# Mutating a nanobody against a Kordia DUF4907 protein

The target is a DUF4907 domain-containing protein from Kordia.

Target sequence: MKILQKNTYKTLLLLLVLCTACVEQNYGITSEVIPLTKGFGYVIRIEEKVVIKQTFIPAVQGNVPFCTEQDAQRTADLVTKKMIESKGPSVTLEELKQLQIDFNCVHLL

Starting nanobody, numbered sequentially like the target: QVQLVESGGGLVQAGGSLRLSCAASGFTFPPWLMAWYRQAPGKEREWVAAIFEVGNIKKYADSVKGRFTISRDNAKNTVYLQMNSLKPEDTAVYYCYVDNNGQYWGQGTQVTVSA

Backbone model:
Amino acid sequence: MKILQKNTYKTLLLLLVLCTACVEQNYGITSEVIPLTKGFGYVIRIEEKVVIKQTFIPAVQGNVPFCTEQDAQRTADLVTKKMIESKGPSVTLEELKQLQIDFNCVHLL
Amino acid sequence: QVQLVESGGGLVQAGGSLRLSCAASGFTFPPWLMAWYRQAPGKEREWVAAIFEVGNIKKYADSVKGRFTISRDNAKNTVYLQMNSLKPEDTAVYYCYVDNNGQYWGQGTQVTVSA
């Protein structure tokens, strides 16, 4: 008798439905980390069209690229979230400090 | 060298209108994004409206939707903010913002809306 396997199957289906609901918060805004000659940058797209491109850490002087993909992605995610929440696309130094972005890689590159 | 010059601020009565302009220079291409922010005394700078070069996409803060209109003239690298049905709560310094692989701010123009 295989009654226990029915409940596992129904549980998996329910979880899949819940995951698809999370995608609807995108609002057609996406981000992509781009590799550079030194370091990383990102692009932001609205409905597949590039609307922001950063090859330097915003709010930091000196044309300093992101040290890692993770730092670029965290910053791009912040910008995307702010645009979805109607807070505008600008990034402050304080926001970057809260994300713990590494500014020191300029000295190691 | 990037320069942003705002104009069109002033004193206006509630219900009135103003048109802000911001001329951008020092770019070799039209900027990806032009926007307006504002800062009232004792408050954080807040976003008002944005216009993107691609697709003429426009976005507005909820507090100004239906009252404010952003536009741009790419031949002049100039962004405009038409502000209608002004309220005392709209009183602030308005800053021009440009994003073109870097973040650039104007010096601001004062808008004062009297009751």

All structures and outcomes here are computational predictions, not measurements.

## 1. Positions 32 and 102

Is the p.Trp32Asn, p.Gly102Asn variant better than, worse than or tied with the starting nanobody?

Prediction: Better, so it becomes the current lead. In CDR1, Trp32 rests against target Val50, Val51 and Lys53, whereas Asn32 only grazes Val51. In CDR3, Asn102 replaces glycine's backbone hydrogen bond to target Gln54 with a bond to target Asn63. Neither mutation can be credited alone.

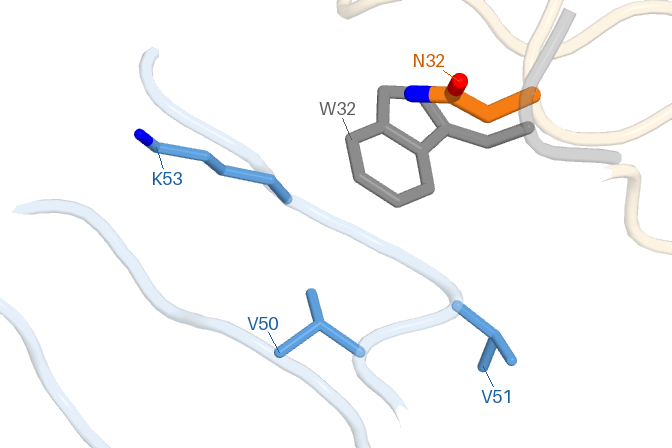
p.Trp32Asn beside target Val50, Val51 and Lys53, with the old side chain gray, the new one orange and target residues blue. Each close-up shows one of several predicted models, with close polar atoms joined by dashes; the text follows the consensus of the predictions, so the two can differ.

## 2. Positions 55 and 101

Does the p.Gly55Tyr, p.Asn101Tyr variant show enhanced affinity over the current lead?

Prediction: No, diminished. Tyr55 in CDR2 leans on target Lys49, which glycine hardly reaches. Tyr101 in CDR3 makes backbone bonds along target Lys53 to Phe56 but loses asparagine's side-chain bonds there. Either mutation could be responsible.

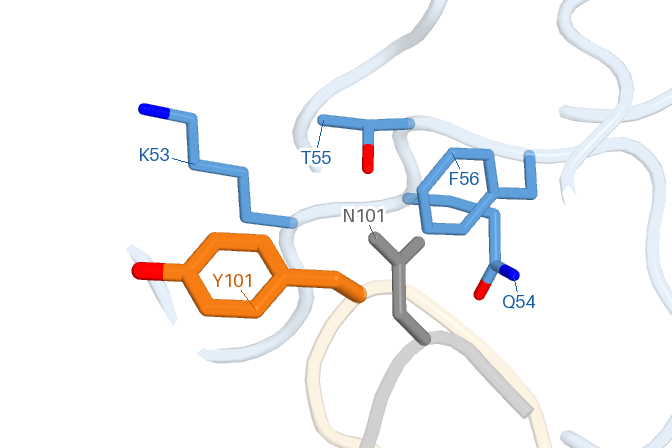
p.Asn101Tyr with target Lys53 through Phe56.

## 3. Position 99

How would you describe the impact of p.Asp99Asn on binding?

Prediction: Most likely positive, and the mutation is kept. Asp99 in CDR3 only brushes target Gln54, while Asn99 hydrogen-bonds to it. Nearby, nanobody Asn101 gains backbone pairing with target Lys53, Thr55 and Phe56. A neutral amide, able to donate and accept hydrogen bonds, may suit this spot better than a charge.

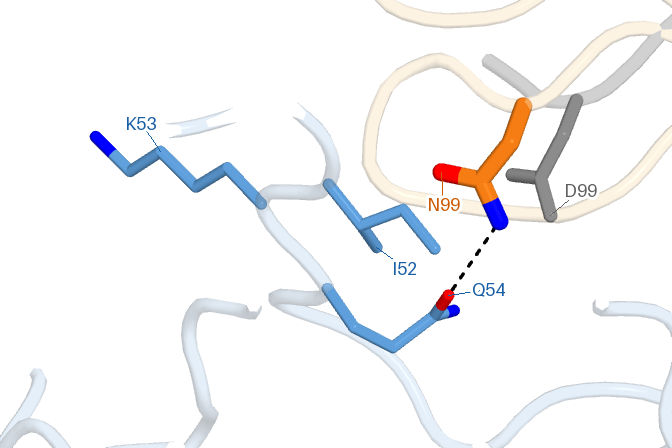
p.Asp99Asn with target Ile52, Lys53 and Gln54.

## 4. Position 97

What happens to binding in the p.Tyr97Asp variant?

Prediction: It likely drops sharply. Tyr97 in CDR3 lies against target Pro89 and Ser90, but aspartate finds no stable partner. The nanobody shifts, and its Asn99 and Asn101 lose bonds to target Gln54. The ring probably helps seat the nanobody on this loop.

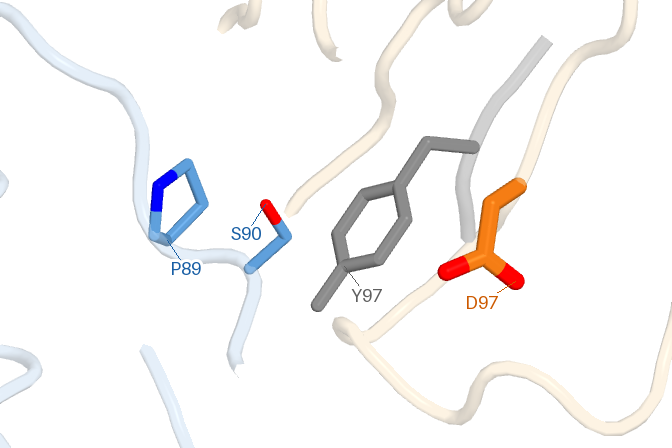
p.Tyr97Asp with target Pro89 and Ser90.

## 5. Positions 57 and 103

Does the p.Ile57Phe, p.Gln103Met variant lose or gain affinity relative to the current lead?

Prediction: It loses a great deal. Phe57 in CDR2 keeps isoleucine's contact with target Ile46 and adds Glu47. Met103 in CDR3 meets target Ala59, Ser90 and Val91, but gives up glutamine's contact with Pro58 and hydrogen bond to the Val91 backbone. That bond may matter, though the mutations are not separated.

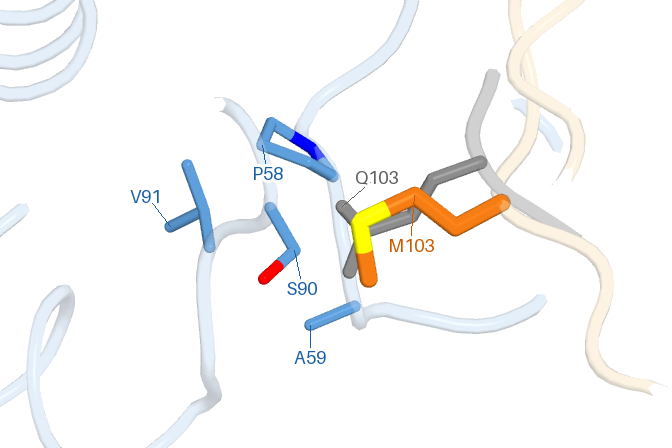
p.Gln103Met with target Pro58, Ala59, Ser90 and Val91.

## 6. Position 103

Is the p.Gln103Trp variant going to bind the target worse?

Prediction: Yes, much worse. Tryptophan covers target Pro58, Ser90 and Val91, but glutamine's bond to the Val91 backbone disappears, as does nanobody Asn101's backbone pairing. Extra nonpolar surface apparently cannot replace a well-placed polar group here.

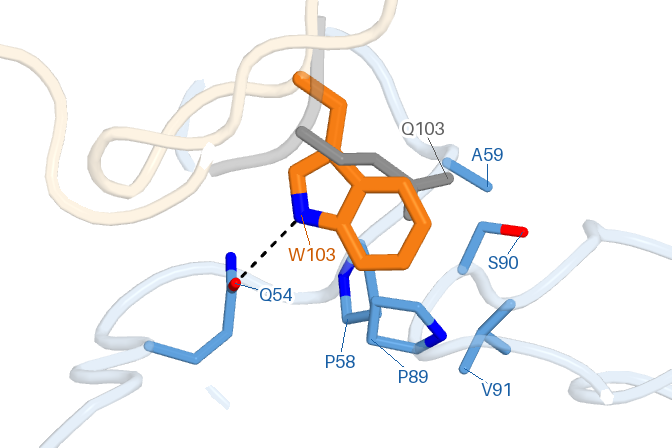
p.Gln103Trp with target Pro58, Ser90, Val91 and their neighbors.

## 7. Positions 33 and 55

Is the p.Leu33Asp, p.Gly55Ile variant better than, worse than or tied with the current lead?

Prediction: Far worse. Leu33 in CDR1 nestles against target Ile52 and Pro89, which aspartate scarcely reaches. Ile55 adds contact with target Lys49 and Val51, while nanobody Val54 loses Lys49. A charge beside nonpolar residues is plausibly costly, although Ile55 may contribute.

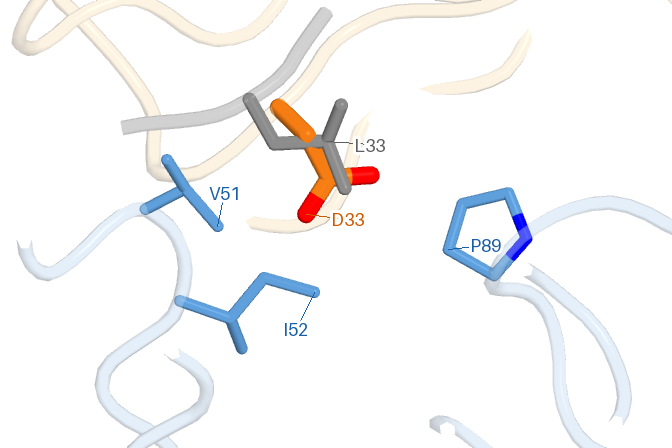
p.Leu33Asp with target Val51, Ile52 and Pro89.

## 8. Positions 52 and 101

Does the p.Phe52Tyr, p.Asn101Gly variant show enhanced affinity over the current lead?

Prediction: Yes, enhanced, and both mutations carry forward. Tyr52 in CDR2 covers the same target residues as phenylalanine: Ile46, Val51 and Met83. Gly101 sheds asparagine's side-chain contacts, keeps the backbone bonds along target Lys53 to Phe56 and adds another to Thr55. The backbone seems to do the work at 101, but the gain belongs to the pair.

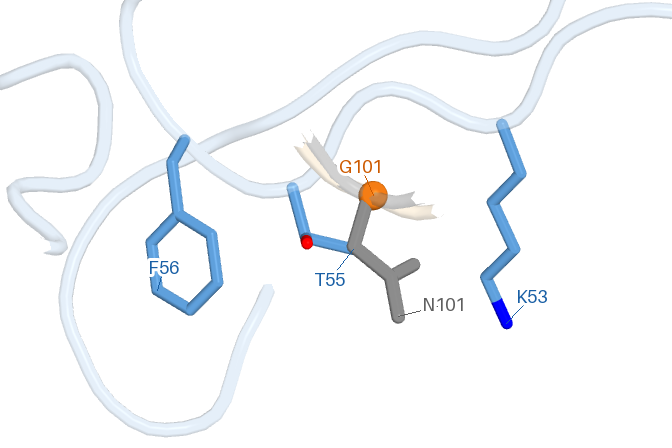
p.Asn101Gly with target Lys53, Thr55 and Phe56.

## 9. Position 55

How would you describe the impact of p.Gly55Tyr alone on binding?

Prediction: Most likely negative. Tyrosine again makes fuller contact with target Lys49 than glycine does, but nanobody Gly101 loses a backbone bond to target Gln54. Since every variant with a bulky residue at 55 fares worse, CDR2 may need glycine's small size or flexibility.

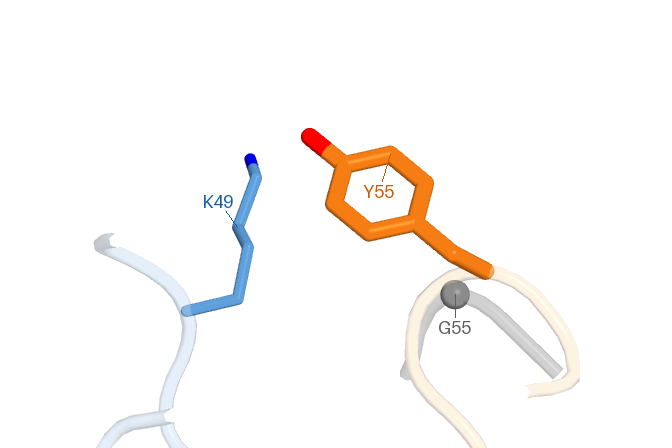
p.Gly55Tyr with target Lys49.

## 10. Position 32

What happens to binding in the p.Asn32Lys variant?

Prediction: It likely stays put, and the current lead stands. Lysine lies along target Val51 and Lys53, where asparagine only skims Val51. The added contact brings no evident benefit.

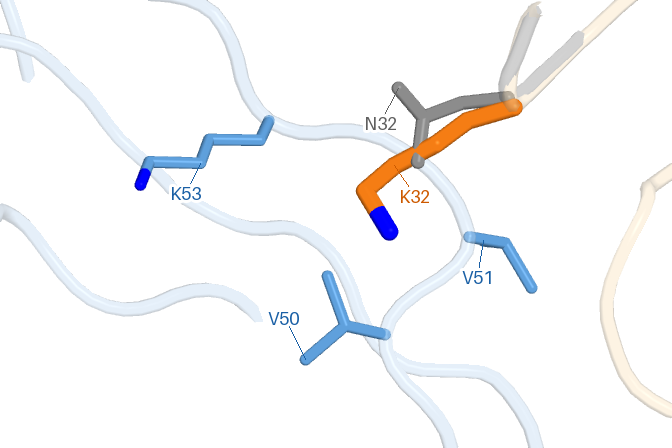
p.Asn32Lys with target Val50, Val51 and Lys53.

## 11. Position 32

Does the p.Asn32Met variant lose or gain affinity relative to the current lead?

Prediction: Neither, so Asn32 stays. Methionine extends the contact across target Val50 to Lys53. With polar, charged and nonpolar residues performing alike, this position appears tolerant.

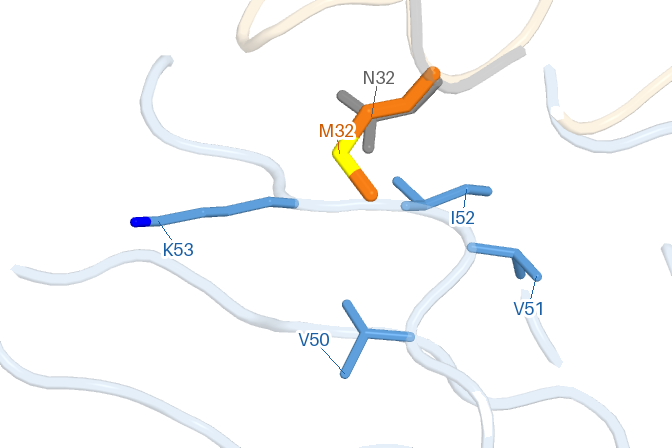
p.Asn32Met with target Val50 through Lys53.

## 12. Positions 52 and 99

Is the p.Tyr52Ser, p.Asn99Tyr variant going to bind the target worse?

Prediction: Yes, considerably worse. Ser52 leaves the hydrophobic patch of target Ile46, Val51 and Met83 largely uncovered. Tyr99 still bonds to target Gln54 and also reaches Ile52 and Lys53, but nanobody Gly101 loses backbone pairing with target Lys53 and Thr55. Both the missing ring at 52 and the bulk at 99 could hurt.

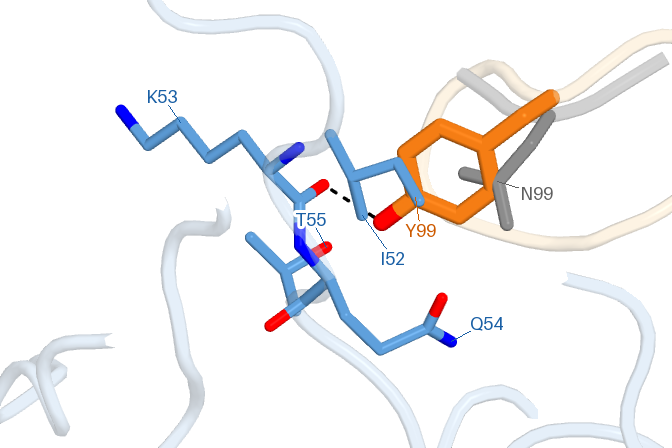
p.Asn99Tyr with target Ile52 through Thr55.

## 13. Position 99

Is the p.Asn99Ala variant better than, worse than or tied with the current lead?

Prediction: Worse. Alanine loses the hydrogen bond to target Gln54 and makes no lasting contact. A new salt bridge from nanobody Glu53 to target Lys49 does not compensate, which supports a real role for the Asn99 amide.

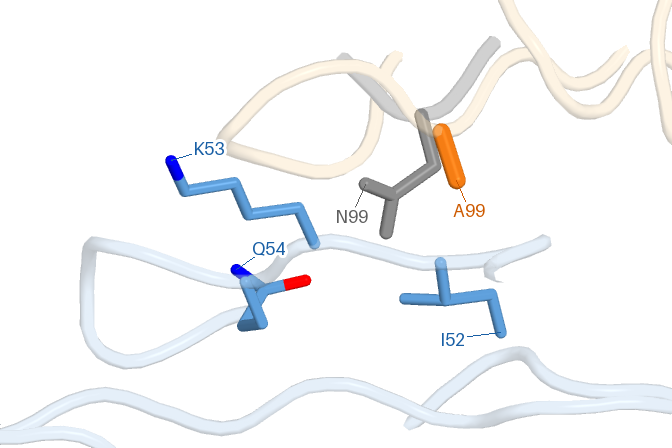
p.Asn99Ala with target Ile52, Lys53 and Gln54.

## 14. Positions 57 and 103

Does the p.Ile57Phe, p.Gln103Glu variant show enhanced affinity over the current lead?

Prediction: No, diminished. Phe57 spreads from target Ile46 onto Glu47 and Lys49. Glu103 preserves glutamine's contact with target Pro58 and bond to the Val91 backbone, and adds Ser90. The contacts do not explain the decline, which could reflect the new charge or the larger residue at 57.

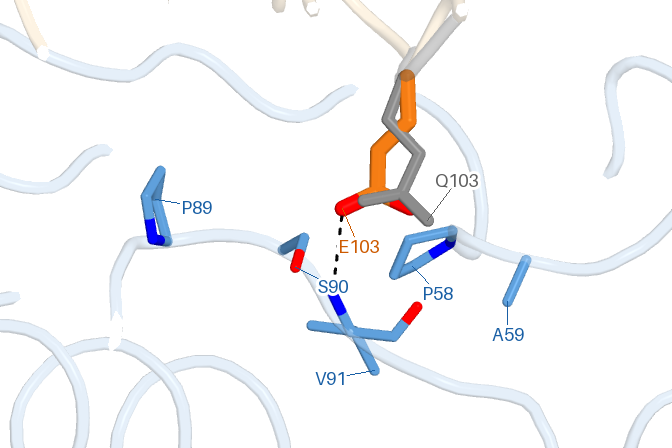
p.Gln103Glu with target Pro58, Ser90, Val91 and their neighbors.

## 15. Positions 33 and 52

How would you describe the impact of p.Leu33Arg with p.Tyr52Phe on binding?

Prediction: Most likely strongly negative. The variant cannot be placed reliably on the target, so its contacts are unknown. Earlier leads accommodate Phe52, so suspicion falls on Arg33, which brings a long, charged side chain to where leucine meets target Ile52 and Pro89.

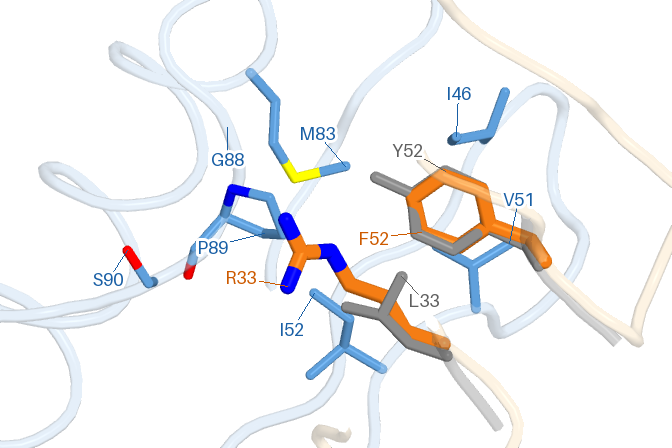
p.Leu33Arg and p.Tyr52Phe laid onto the current lead's pose, near target Ile46, Val51, Ile52, Met83 and Pro89.

## 16. Positions 99 and 101

What happens to binding in the p.Asn99Leu, p.Gly101Leu variant?

Prediction: It likely goes down. Leu99 trades the bond to target Gln54 for contact with Ile52. Leu101 rests on target Phe56 but loses glycine's backbone bonds to Lys53 and Thr55. Together they exchange hydrogen bonds for nonpolar contact, apparently a poor trade here.

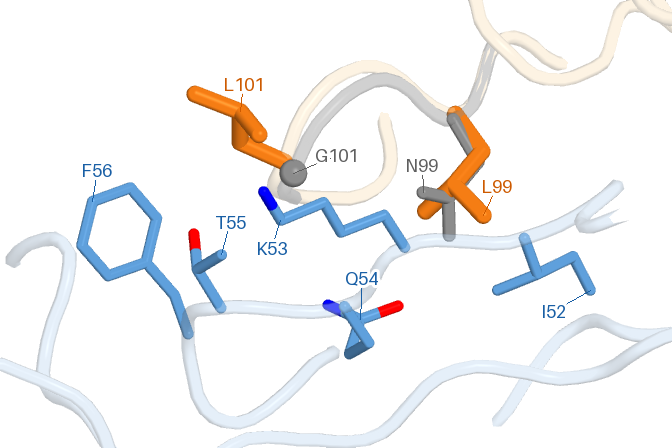
p.Asn99Leu and p.Gly101Leu with target Ile52 through Phe56.

## What this target wants from a binder

The best design is variant 8, carrying p.Trp32Asn, p.Phe52Tyr, p.Asp99Asn, p.Asn101Gly and p.Gly102Asn. It is predicted to bind far better than the start, with a confidently modelled interface.

Final sequence: QVQLVESGGGLVQAGGSLRLSCAASGFTFPPNLMAWYRQAPGKEREWVAAIYEVGNIKKYADSVKGRFTISRDNAKNTVYLQMNSLKPEDTAVYYCYVNNGNQYWGQGTQVTVSA

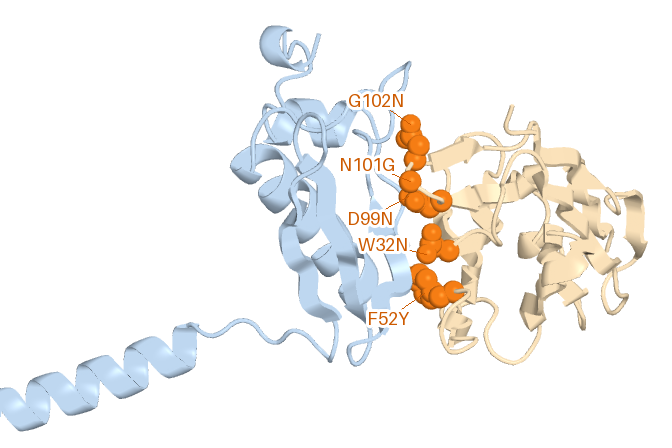
The final complex, with the target pale blue, the nanobody pale orange and side chains that differ from the start as orange spheres.

The predictions favor nonpolar or aromatic side chains at three nanobody positions: Leu33 against target Ile52 and Pro89, a ring at 52 over target Ile46, Val51 and Met83, and Tyr97 on target Ser90. Framework Tyr37, Trp47 and Trp105, never mutated here, also hold the target's Ser86 to Ser90 loop.

Further along CDR3, they favor neutral hydrogen-bonding groups: Asn99 to target Gln54, Asn102 to target Asn63 and Gln103 to the target's Val91 backbone. Gly101 lies among them, bonding through its backbone to target Lys53 through Phe56.

Nanobody position 32 appears permissive. The predictions discourage aspartate at 97, tryptophan at 103, replacing Asn99 and adding bulk at 55. On evidence from paired mutations only, they also discourage charge at 33, serine at 52 and phenylalanine at 57. Added contact is a poor guide on this target, especially when it costs CDR3 its hydrogen bonds.